The target was the translation elongation factor IF5A C-terminal domain-containing protein from Amniota.

Target sequence: LGRKSTGRNEFTLICIQDGYLSLLTETGEVREDLKLPEGELGKEIEGKYNAGEDVQVSVMCAMSEEYAVAIKPCK

Starting nanobody, numbered sequentially along the chain: QVQLQESGGGLVQAGGSLRLSCAASGTIYSILGDGWYRQAPGKERELVASIYSGRYTGYADSVKGRFTISRDNAKNTVYLQMNSLKPEDTAVYYCAVRPRGSYRYYNYWDYWGQGTQVTVSS

The two are predicted to dock like this:
Amino acid sequence: LGRKSTGRNEFTLICIQDGYLSLLTETGEVREDLKLPEGELGKEIEGKYNAGEDVQVSVMCAMSEEYAVAIKPCK
Amino acid sequence: QVQLQESGGGLVQAGGSLRLSCAASGTIYSILGDGWYRQAPGKERELVASIYSGRYTGYADSVKGRFTISRDNAKNTVYLQMNSLKPEDTAVYYCAVRPRGSYRYYNYWDYWGQGTQVTVSS
């Protein structure tokens, strides 16, 4: 359990607009400050969203930065 | 510009139910979501429930299982069904609307109602 890794947070993807993700927590809060990642992960996120699939996006905080690192199926 | 009007508040005994309504009028160009907040005297305003894209809901832990948010798009109205009410739920309840947009903030809401009082007696 190191100081430099603060963990992974899961958010429900509710919208992509202007290259940014609208991400919902279980408590009903939304953040819109994270960009769609570049590369294959971003293409996968956008592709599933455009296909109408419900997705969760894992966000990792590292070195005072936050970024999407994975997709999980929504339950 | 958007005008939000809450209704449905009042006095109810513990264990009772109320349904709050928030009717929106005016021009709403692109809505991401609707929310209900509450503020008791001397306390900070807190998010109670939210609904995004008409289907993704979220609830504060203190109300899960008791409160339900829903939206009627035809009436441009959002509802908060409050069951099993407790004295701790006593507060002014505000509705809020979040427009769609690329903002860099958590829990940003552009439009707010004036509030409706809910009082739960023991």

All structures and outcomes here were computed, and none has been tested experimentally.

## Mutant 1

Changing the nanobody's Tyr52 to Arg, in CDR2, gave a mutant that underperformed the starting design in silico. Neither had a reliable pose on the target, so no contact explained the cost of trading an aromatic ring for a positive charge. The starting design remained the incumbent.

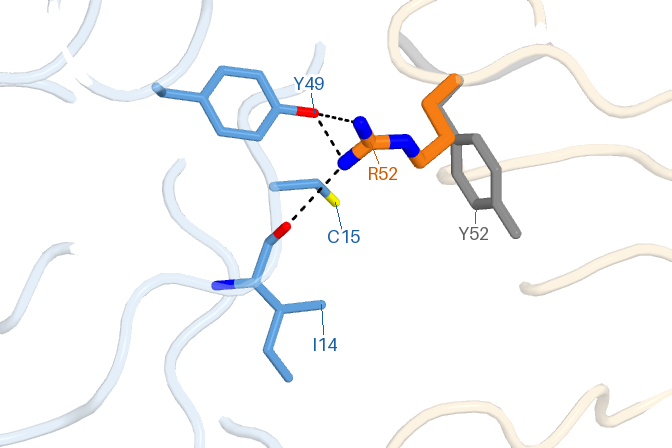
Tyr52 to Arg near target Ile14, Cys15 and Tyr49, with the old binder overlaid on the new pose, the old side chain gray, the new one orange and target residues blue. Each close-up shows one of several predicted models, with close polar atoms joined by dashes; the description keeps to bonds found in a majority of the models.

## Mutant 2

Tyr52 to Phe made no appreciable difference in silico. The edit kept the ring and removed only its hydroxyl, but the nanobody's placement stayed uncertain, and the incumbent was retained.

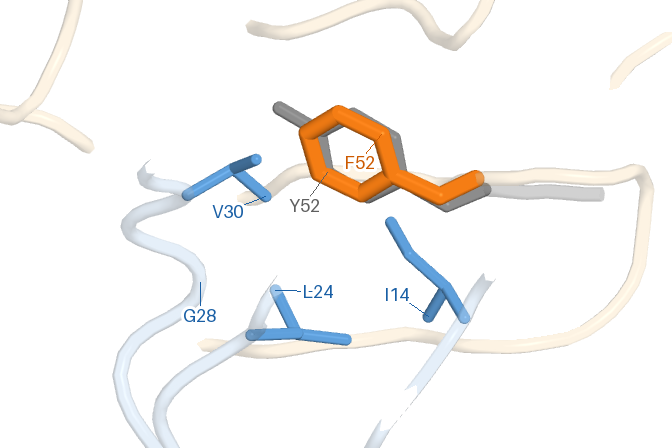
Tyr52 to Phe beside target Ile14, Leu24, Gly28 and Val30.

## Mutant 3

With Tyr56 to Arg, also in CDR2, the nanobody underperformed in silico. Again a charged chain replaced an aromatic one, and again there was no trustworthy pose from which to read a cause. The edit was dropped.

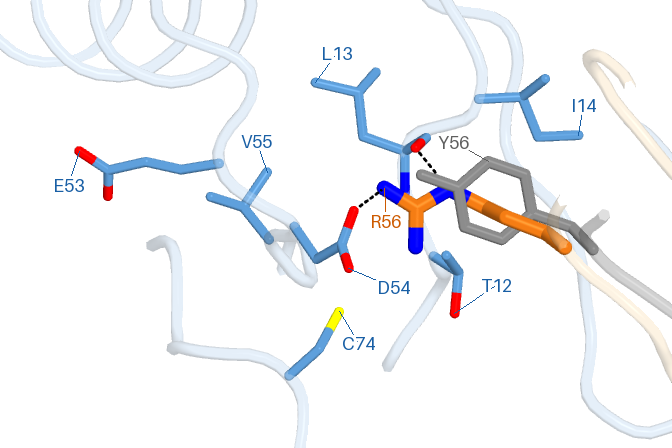
Tyr56 to Arg near target Thr12, Ile14 and Asp54.

## Mutant 4

Tyr56 to Leu, paired with Arg98 to Lys in CDR3, came out about level with the incumbent. The first edit introduced a smaller hydrophobic side chain and the second preserved a positive charge. The pose remained unresolved, and neither was kept.

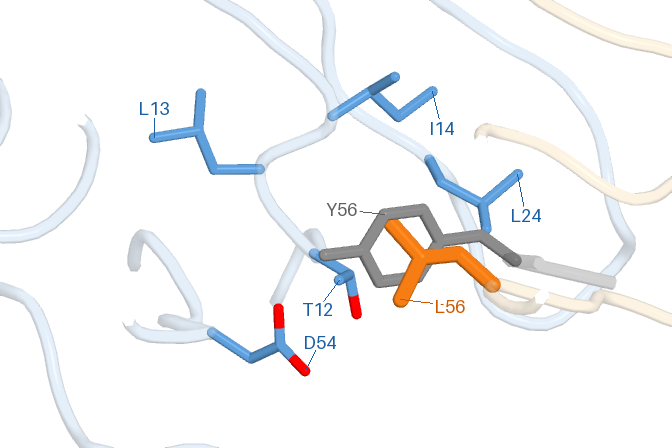
Tyr56 to Leu near target Thr12, Ile14, Leu24 and Asp54.

## Mutant 5

Ser50 to Asn, in CDR2, left the computed performance essentially unchanged. An amide offers more ways to hydrogen bond than a hydroxyl, but no dependable interface appeared, so Ser50 stayed.

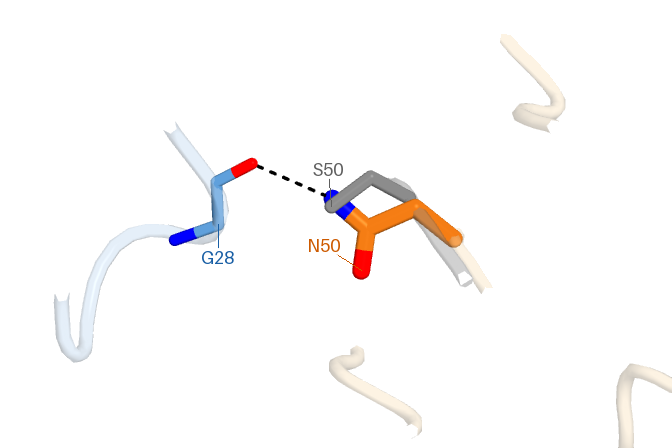
Ser50 to Asn next to target Gly28.

## Mutant 6

The CDR2 edits Ser50 to Thr, Gly58 to Asp and Tyr59 to Thr together roughly matched the incumbent in silico, and were not adopted. Neither design had a settled pose, so the tie said little about what these positions would tolerate within a formed interface.

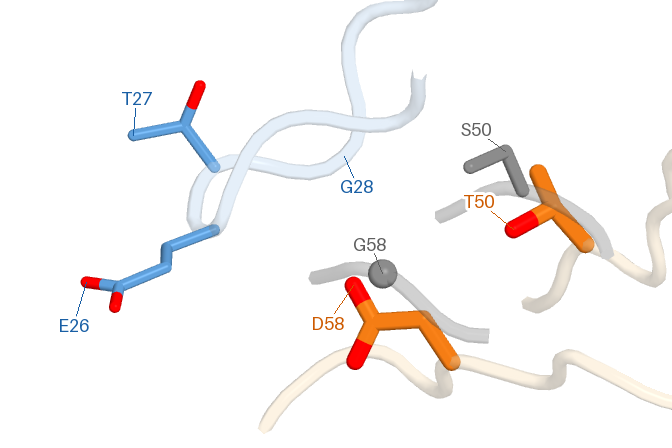
Ser50 to Thr and Gly58 to Asp near target Glu26, Thr27 and Gly28.

## Mutant 7

Combining Tyr52 to Phe, Arg98 to Lys and, in CDR3, Tyr105 to Gly produced a mutant that outperformed the starting design in silico and became the incumbent.

A credible pose now emerged. The nanobody's Phe52 lay against target Ile14, Leu24, Glu29 and Val30, a largely hydrophobic patch well suited to a nonpolar ring. Its Lys98 rested on target Val30 and Glu32, forming a salt bridge with the latter, while Gly105 made a backbone-to-backbone hydrogen bond with that same glutamate.

Phe52 and Lys98 had each appeared earlier without benefit, so removing the bulky Tyr105 may have let the loop approach. That edit was never tested alone, however, and the gain belonged to the combination.

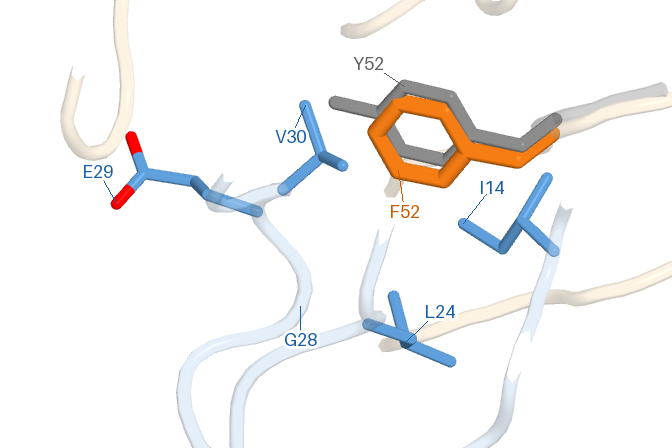
Tyr52 to Phe among target Ile14, Leu24, Glu29 and Val30.

## Mutant 8

Ser50 to Gly, Tyr56 to Ala and Arg100 to Gln (CDR3) underperformed by a wide margin in silico and were discarded. The pose became unreliable again.

In the incumbent, Ser50 hydrogen bonded to the backbone of target Gly28. Tyr56 covered target Thr12, Ile14 and Asp54 and hydrogen bonded to the aspartate, whereas Arg100 only grazed target Cys15 and Gln17. Losing both the serine hydroxyl and most of the side chain at 56 plausibly undermined CDR2, though the individual effects could not be separated.

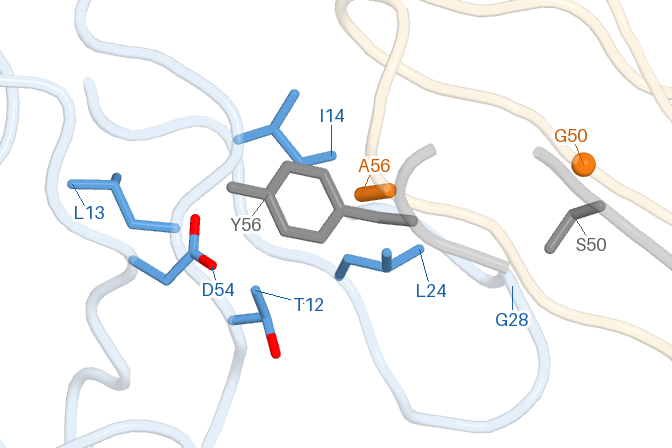
Tyr56 to Ala and Ser50 to Gly near target Thr12, Ile14, Gly28 and Asp54.

## Mutant 9

The pair Phe52 to Arg and Arg104 to Phe (CDR3) also heavily underperformed the incumbent in silico, leaving no convincing pose.

Phe52 had occupied the hydrophobic patch around target Ile14, Leu24 and Val30, an awkward place for a charge. Arg104 had formed a salt bridge with target Asp18, which phenylalanine cannot do, and had leaned on target Tyr20 and Glu32. Either mismatch could have been responsible, and both edits were dropped.

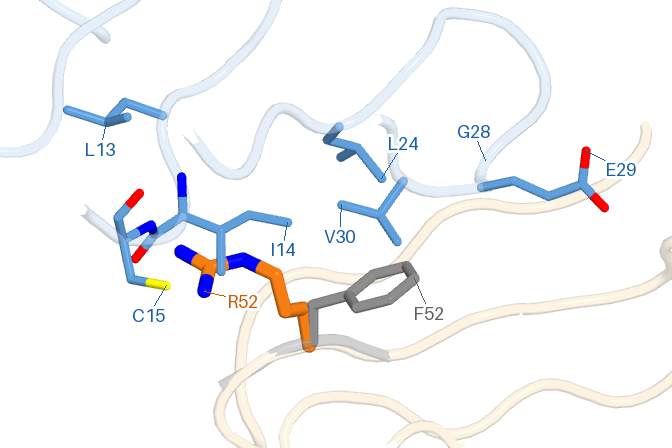
Phe52 to Arg, overlaid on the earlier design's pose, near target Ile14, Leu24 and Val30.

## Mutant 10

Tyr56 to Leu, this time alone, outperformed the incumbent in silico and replaced it.

Leucine gave up the tyrosine's contact and hydrogen bond with target Asp54 but still packed against target Thr12 and Ile14. Elsewhere, the nanobody's Leu32 in CDR1 reached target Ile14, and its Tyr106 settled against target Glu29. A more compact hydrophobic residue may have allowed closer seating. The same edit had brought no gain in mutant 4, perhaps because there was then no defined interface to refine.

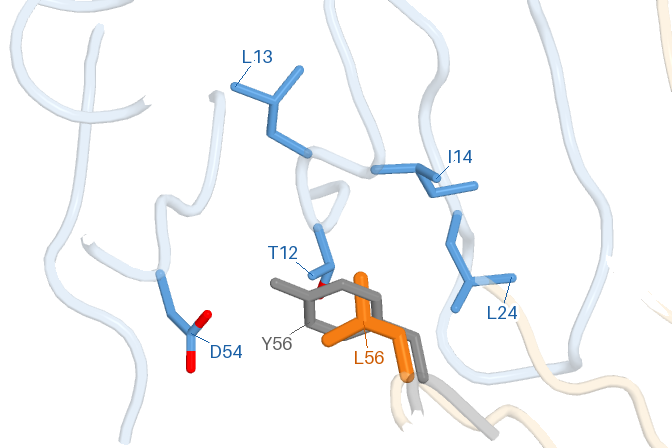
Tyr56 to Leu beside target Thr12, Ile14 and Asp54.

## Mutant 11

When Thr57 to Arg in CDR2 joined Arg100 to Tyr and Tyr103 to Phe in CDR3, the mutant underperformed in silico and was set aside.

The edited positions behaved much as before: 57 brushed target Leu24, 100 packed against target Gln17, and 103 skimmed target Glu32. However, the unedited Tyr106 lost its hydrogen bond and packing with target Glu29. The cost may therefore have been indirect, with no single edit clearly responsible.

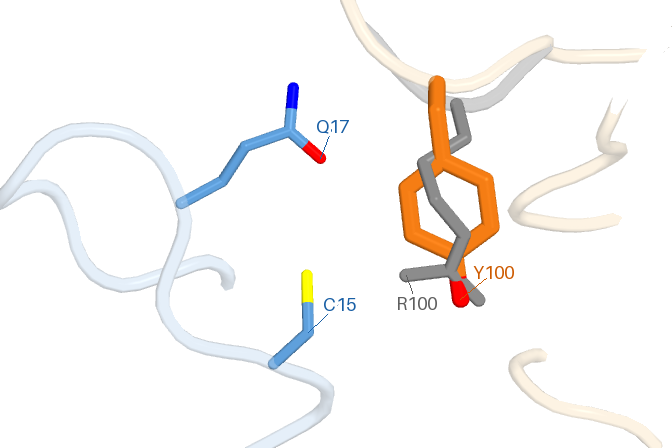
Arg100 to Tyr near target Cys15 and Gln17.

## Mutant 12

Gly58 to Ser with Gly105 to Leu badly underperformed in silico, and the incumbent stood. The mutant could no longer be placed with confidence.

Gly58 had lightly touched the target from Leu24 through Gly28, and Gly105 had shared a backbone hydrogen bond with target Glu32. Added side chains could have crowded either approach or altered the loop shapes. Trouble with bulk at 105 would fit the uncertain poses seen with tyrosine there, but Ser58 remained an equally possible cause.

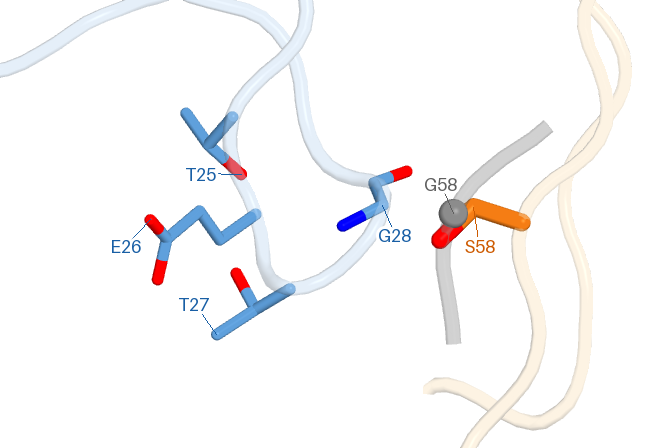
Gly58 to Ser alongside target Thr25, Glu26, Thr27 and Gly28.

## Mutant 13

Ser53 to Glu in CDR2 and Tyr106 to Trp in CDR3 together outperformed the incumbent in silico, and both were carried forward.

Tryptophan lost the tyrosine's hydrogen bond to target Glu29 but kept the packing on target Glu29 and Arg31, and its larger ring extended to target Phe11. The nanobody's neighboring Asn107 gained a hydrogen bond to that glutamate. Glu53 only grazed target Ile14, as serine had, along with Cys15. The contacts pointed toward Trp106 as the larger contributor, without isolating it.

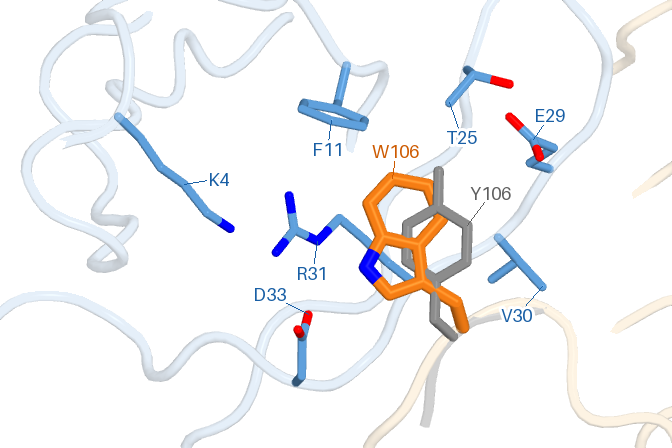
Tyr106 to Trp among target Phe11, Glu29 and Arg31.

## Mutant 14

In silico, Glu53 to Gly plus Trp106 to Tyr underperformed, so the incumbent was kept.

Gly53 made no consistent contact with the target. Tyr106 recovered its hydrogen bond to target Glu29 but did not pack on target Phe11, and the nanobody's Asn107 lost its own bond to the glutamate. This reversed the rearrangement in mutant 13, although position 53 could also have contributed.

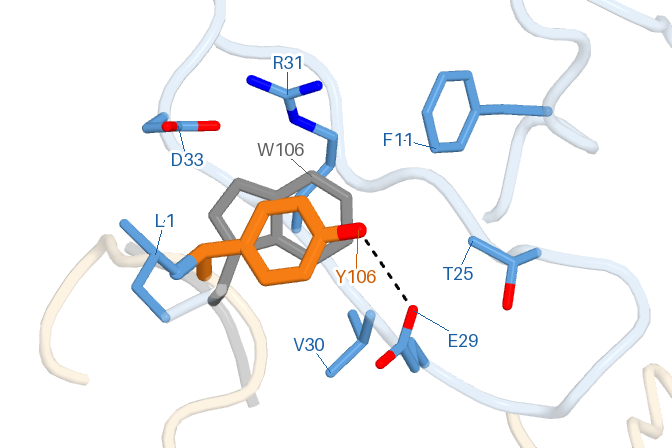
Trp106 to Tyr near target Phe11, Glu29 and Arg31.

## Mutant 15

Arg55 to Lys in CDR2, again with Trp106 to Tyr, likewise underperformed in silico and was not kept.

Lysine preserved the arginine's salt bridge with target Asp54. Tyr106 once more missed target Phe11, and the bond from the nanobody's Asn107 to target Glu29 disappeared. Seeing the same losses alongside a different partner edit strengthened the inference that tryptophan suited this site better.

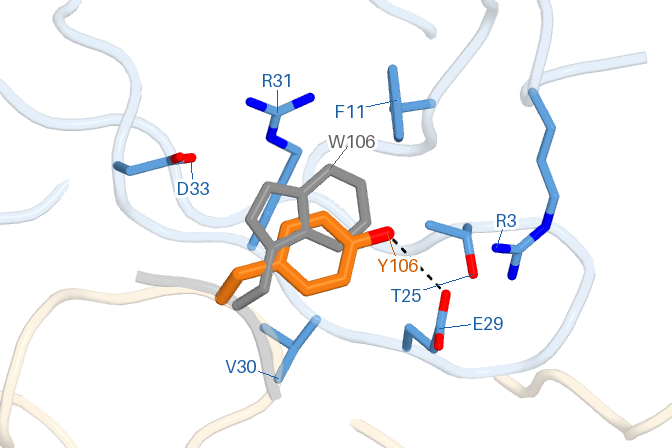
Trp106 to Tyr with target Phe11, Glu29, Val30 and Arg31.

## Mutant 16

Glu53 to Leu and Gly105 to Ser performed about on par with the incumbent, which stayed in place.

Leu53 turned a glancing contact with target Ile14 into real packing, and Ser105 retained the backbone bond to target Glu32. The nanobody's Leu32 also gained packing on target Cys15, and its Gly101 a backbone hydrogen bond to target Gln17. Why these additions brought no net benefit was unclear, but position 105 evidently had room for a small side chain.

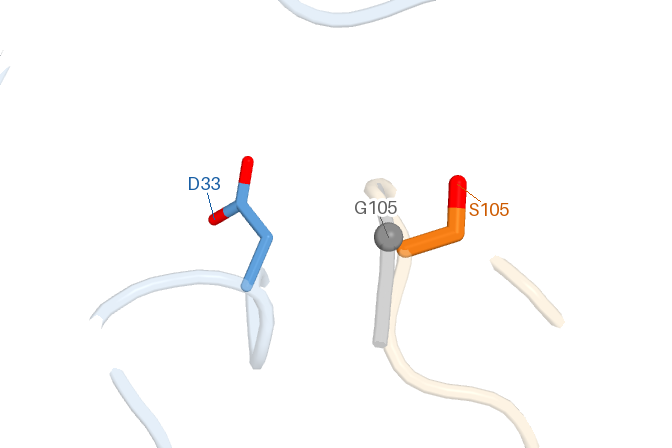
Gly105 to Ser near target Asp33.

## Mutant 17

Tyr103 to Arg was effectively neutral in silico and was not adopted.

Tyrosine had scarcely met target Glu32, whereas arginine formed a salt bridge with target Asp18 and packed on target Tyr20. The nanobody's Arg104 lost those very interactions, along with its packing on target Glu32. Its backbone and Ser102 instead hydrogen bonded to that glutamate, and the nanobody's Leu32 reached target Cys15. One arginine had apparently just taken over the other's role.

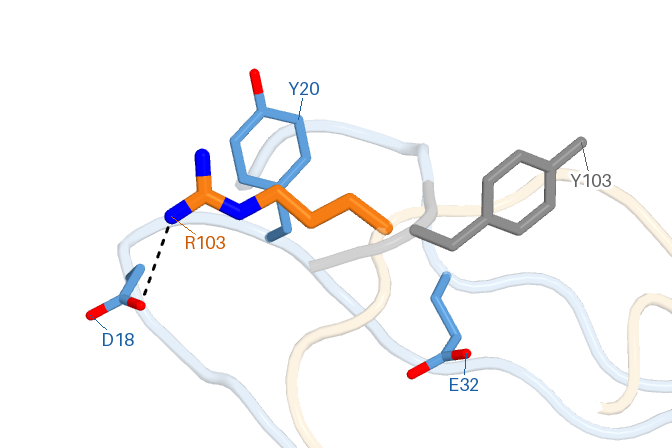
Tyr103 to Arg near target Asp18, Tyr20 and Glu32.

## Mutant 18

Glu53 to Arg, together with Pro99 to Leu in CDR3, outperformed the incumbent in silico, and both edits were kept.

Where glutamate had made only passing contact, Arg53 packed on target Ile14, hydrogen bonded to its backbone and formed a salt bridge with target Asp54. A long, positive side chain seemed to suit a hydrophobic surface with an acid nearby. The nanobody's Leu32 gained packing on target Cys15 and its Gly101 a backbone bond to target Gln17, while Leu56 lost contact with target Ile14 and Arg104 with target Glu32. Position 99 had no lasting target contact before or after, though removing proline could have helped by changing the loop's shape.

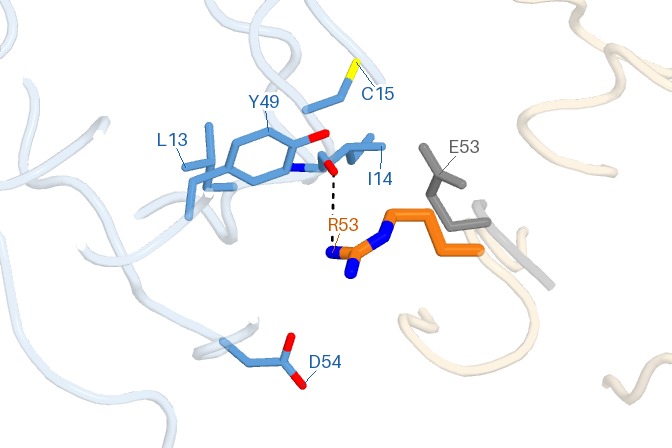
Glu53 to Arg near target Ile14, Cys15 and Asp54.

## What the predictions favor

Mutant 18 was the best design overall, far outperforming the start in silico with a confidently predicted interface. It carried Tyr52 to Phe, Ser53 to Arg, Tyr56 to Leu, Arg98 to Lys, Pro99 to Leu, Tyr105 to Gly and Tyr106 to Trp.

Final sequence: QVQLQESGGGLVQAGGSLRLSCAASGTIYSILGDGWYRQAPGKERELVASIFRGRLTGYADSVKGRFTISRDNAKNTVYLQMNSLKPEDTAVYYCAVKLRGSYRGWNYWDYWGQGTQVTVSS

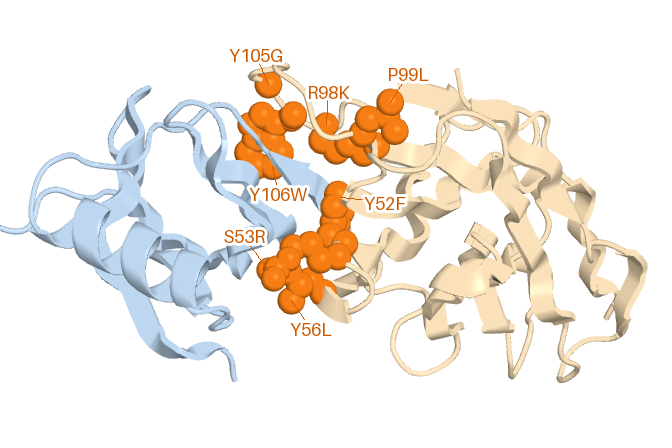
The whole final complex, with the target pale blue, the binder pale orange and side chains that differ from the start as orange spheres.

The predictions favored hydrophobic cover for the target's strands: binder Phe52 on Ile14, Leu24 and Val30, binder Leu32 on Ile14 and Cys15, and binder Leu56 on Thr12. At binder position 106, they leaned toward tryptophan, large enough to span target Phe11, Glu29 and Arg31.

Around that packing, they favored positive side chains facing the target's acids: binder Arg53 and Arg55 at Asp54, Lys98 at Glu32, and Arg104 at Asp18. Hydrogen bonds to the target's backbone completed the fit, from binder Tyr59 to Glu26, Ser50 to Gly28, Asn107 to Val30, and Gly105 to Glu32, with position 105 apparently best kept small.

A second arginine competing for target Asp18 added nothing. The changes to avoid, judged mostly from combined edits, were a charge at binder position 52, bulk at 105, replacing Gly58, stripping back the side chains at 50 and 56, and removing the positive charge that faced target Asp18.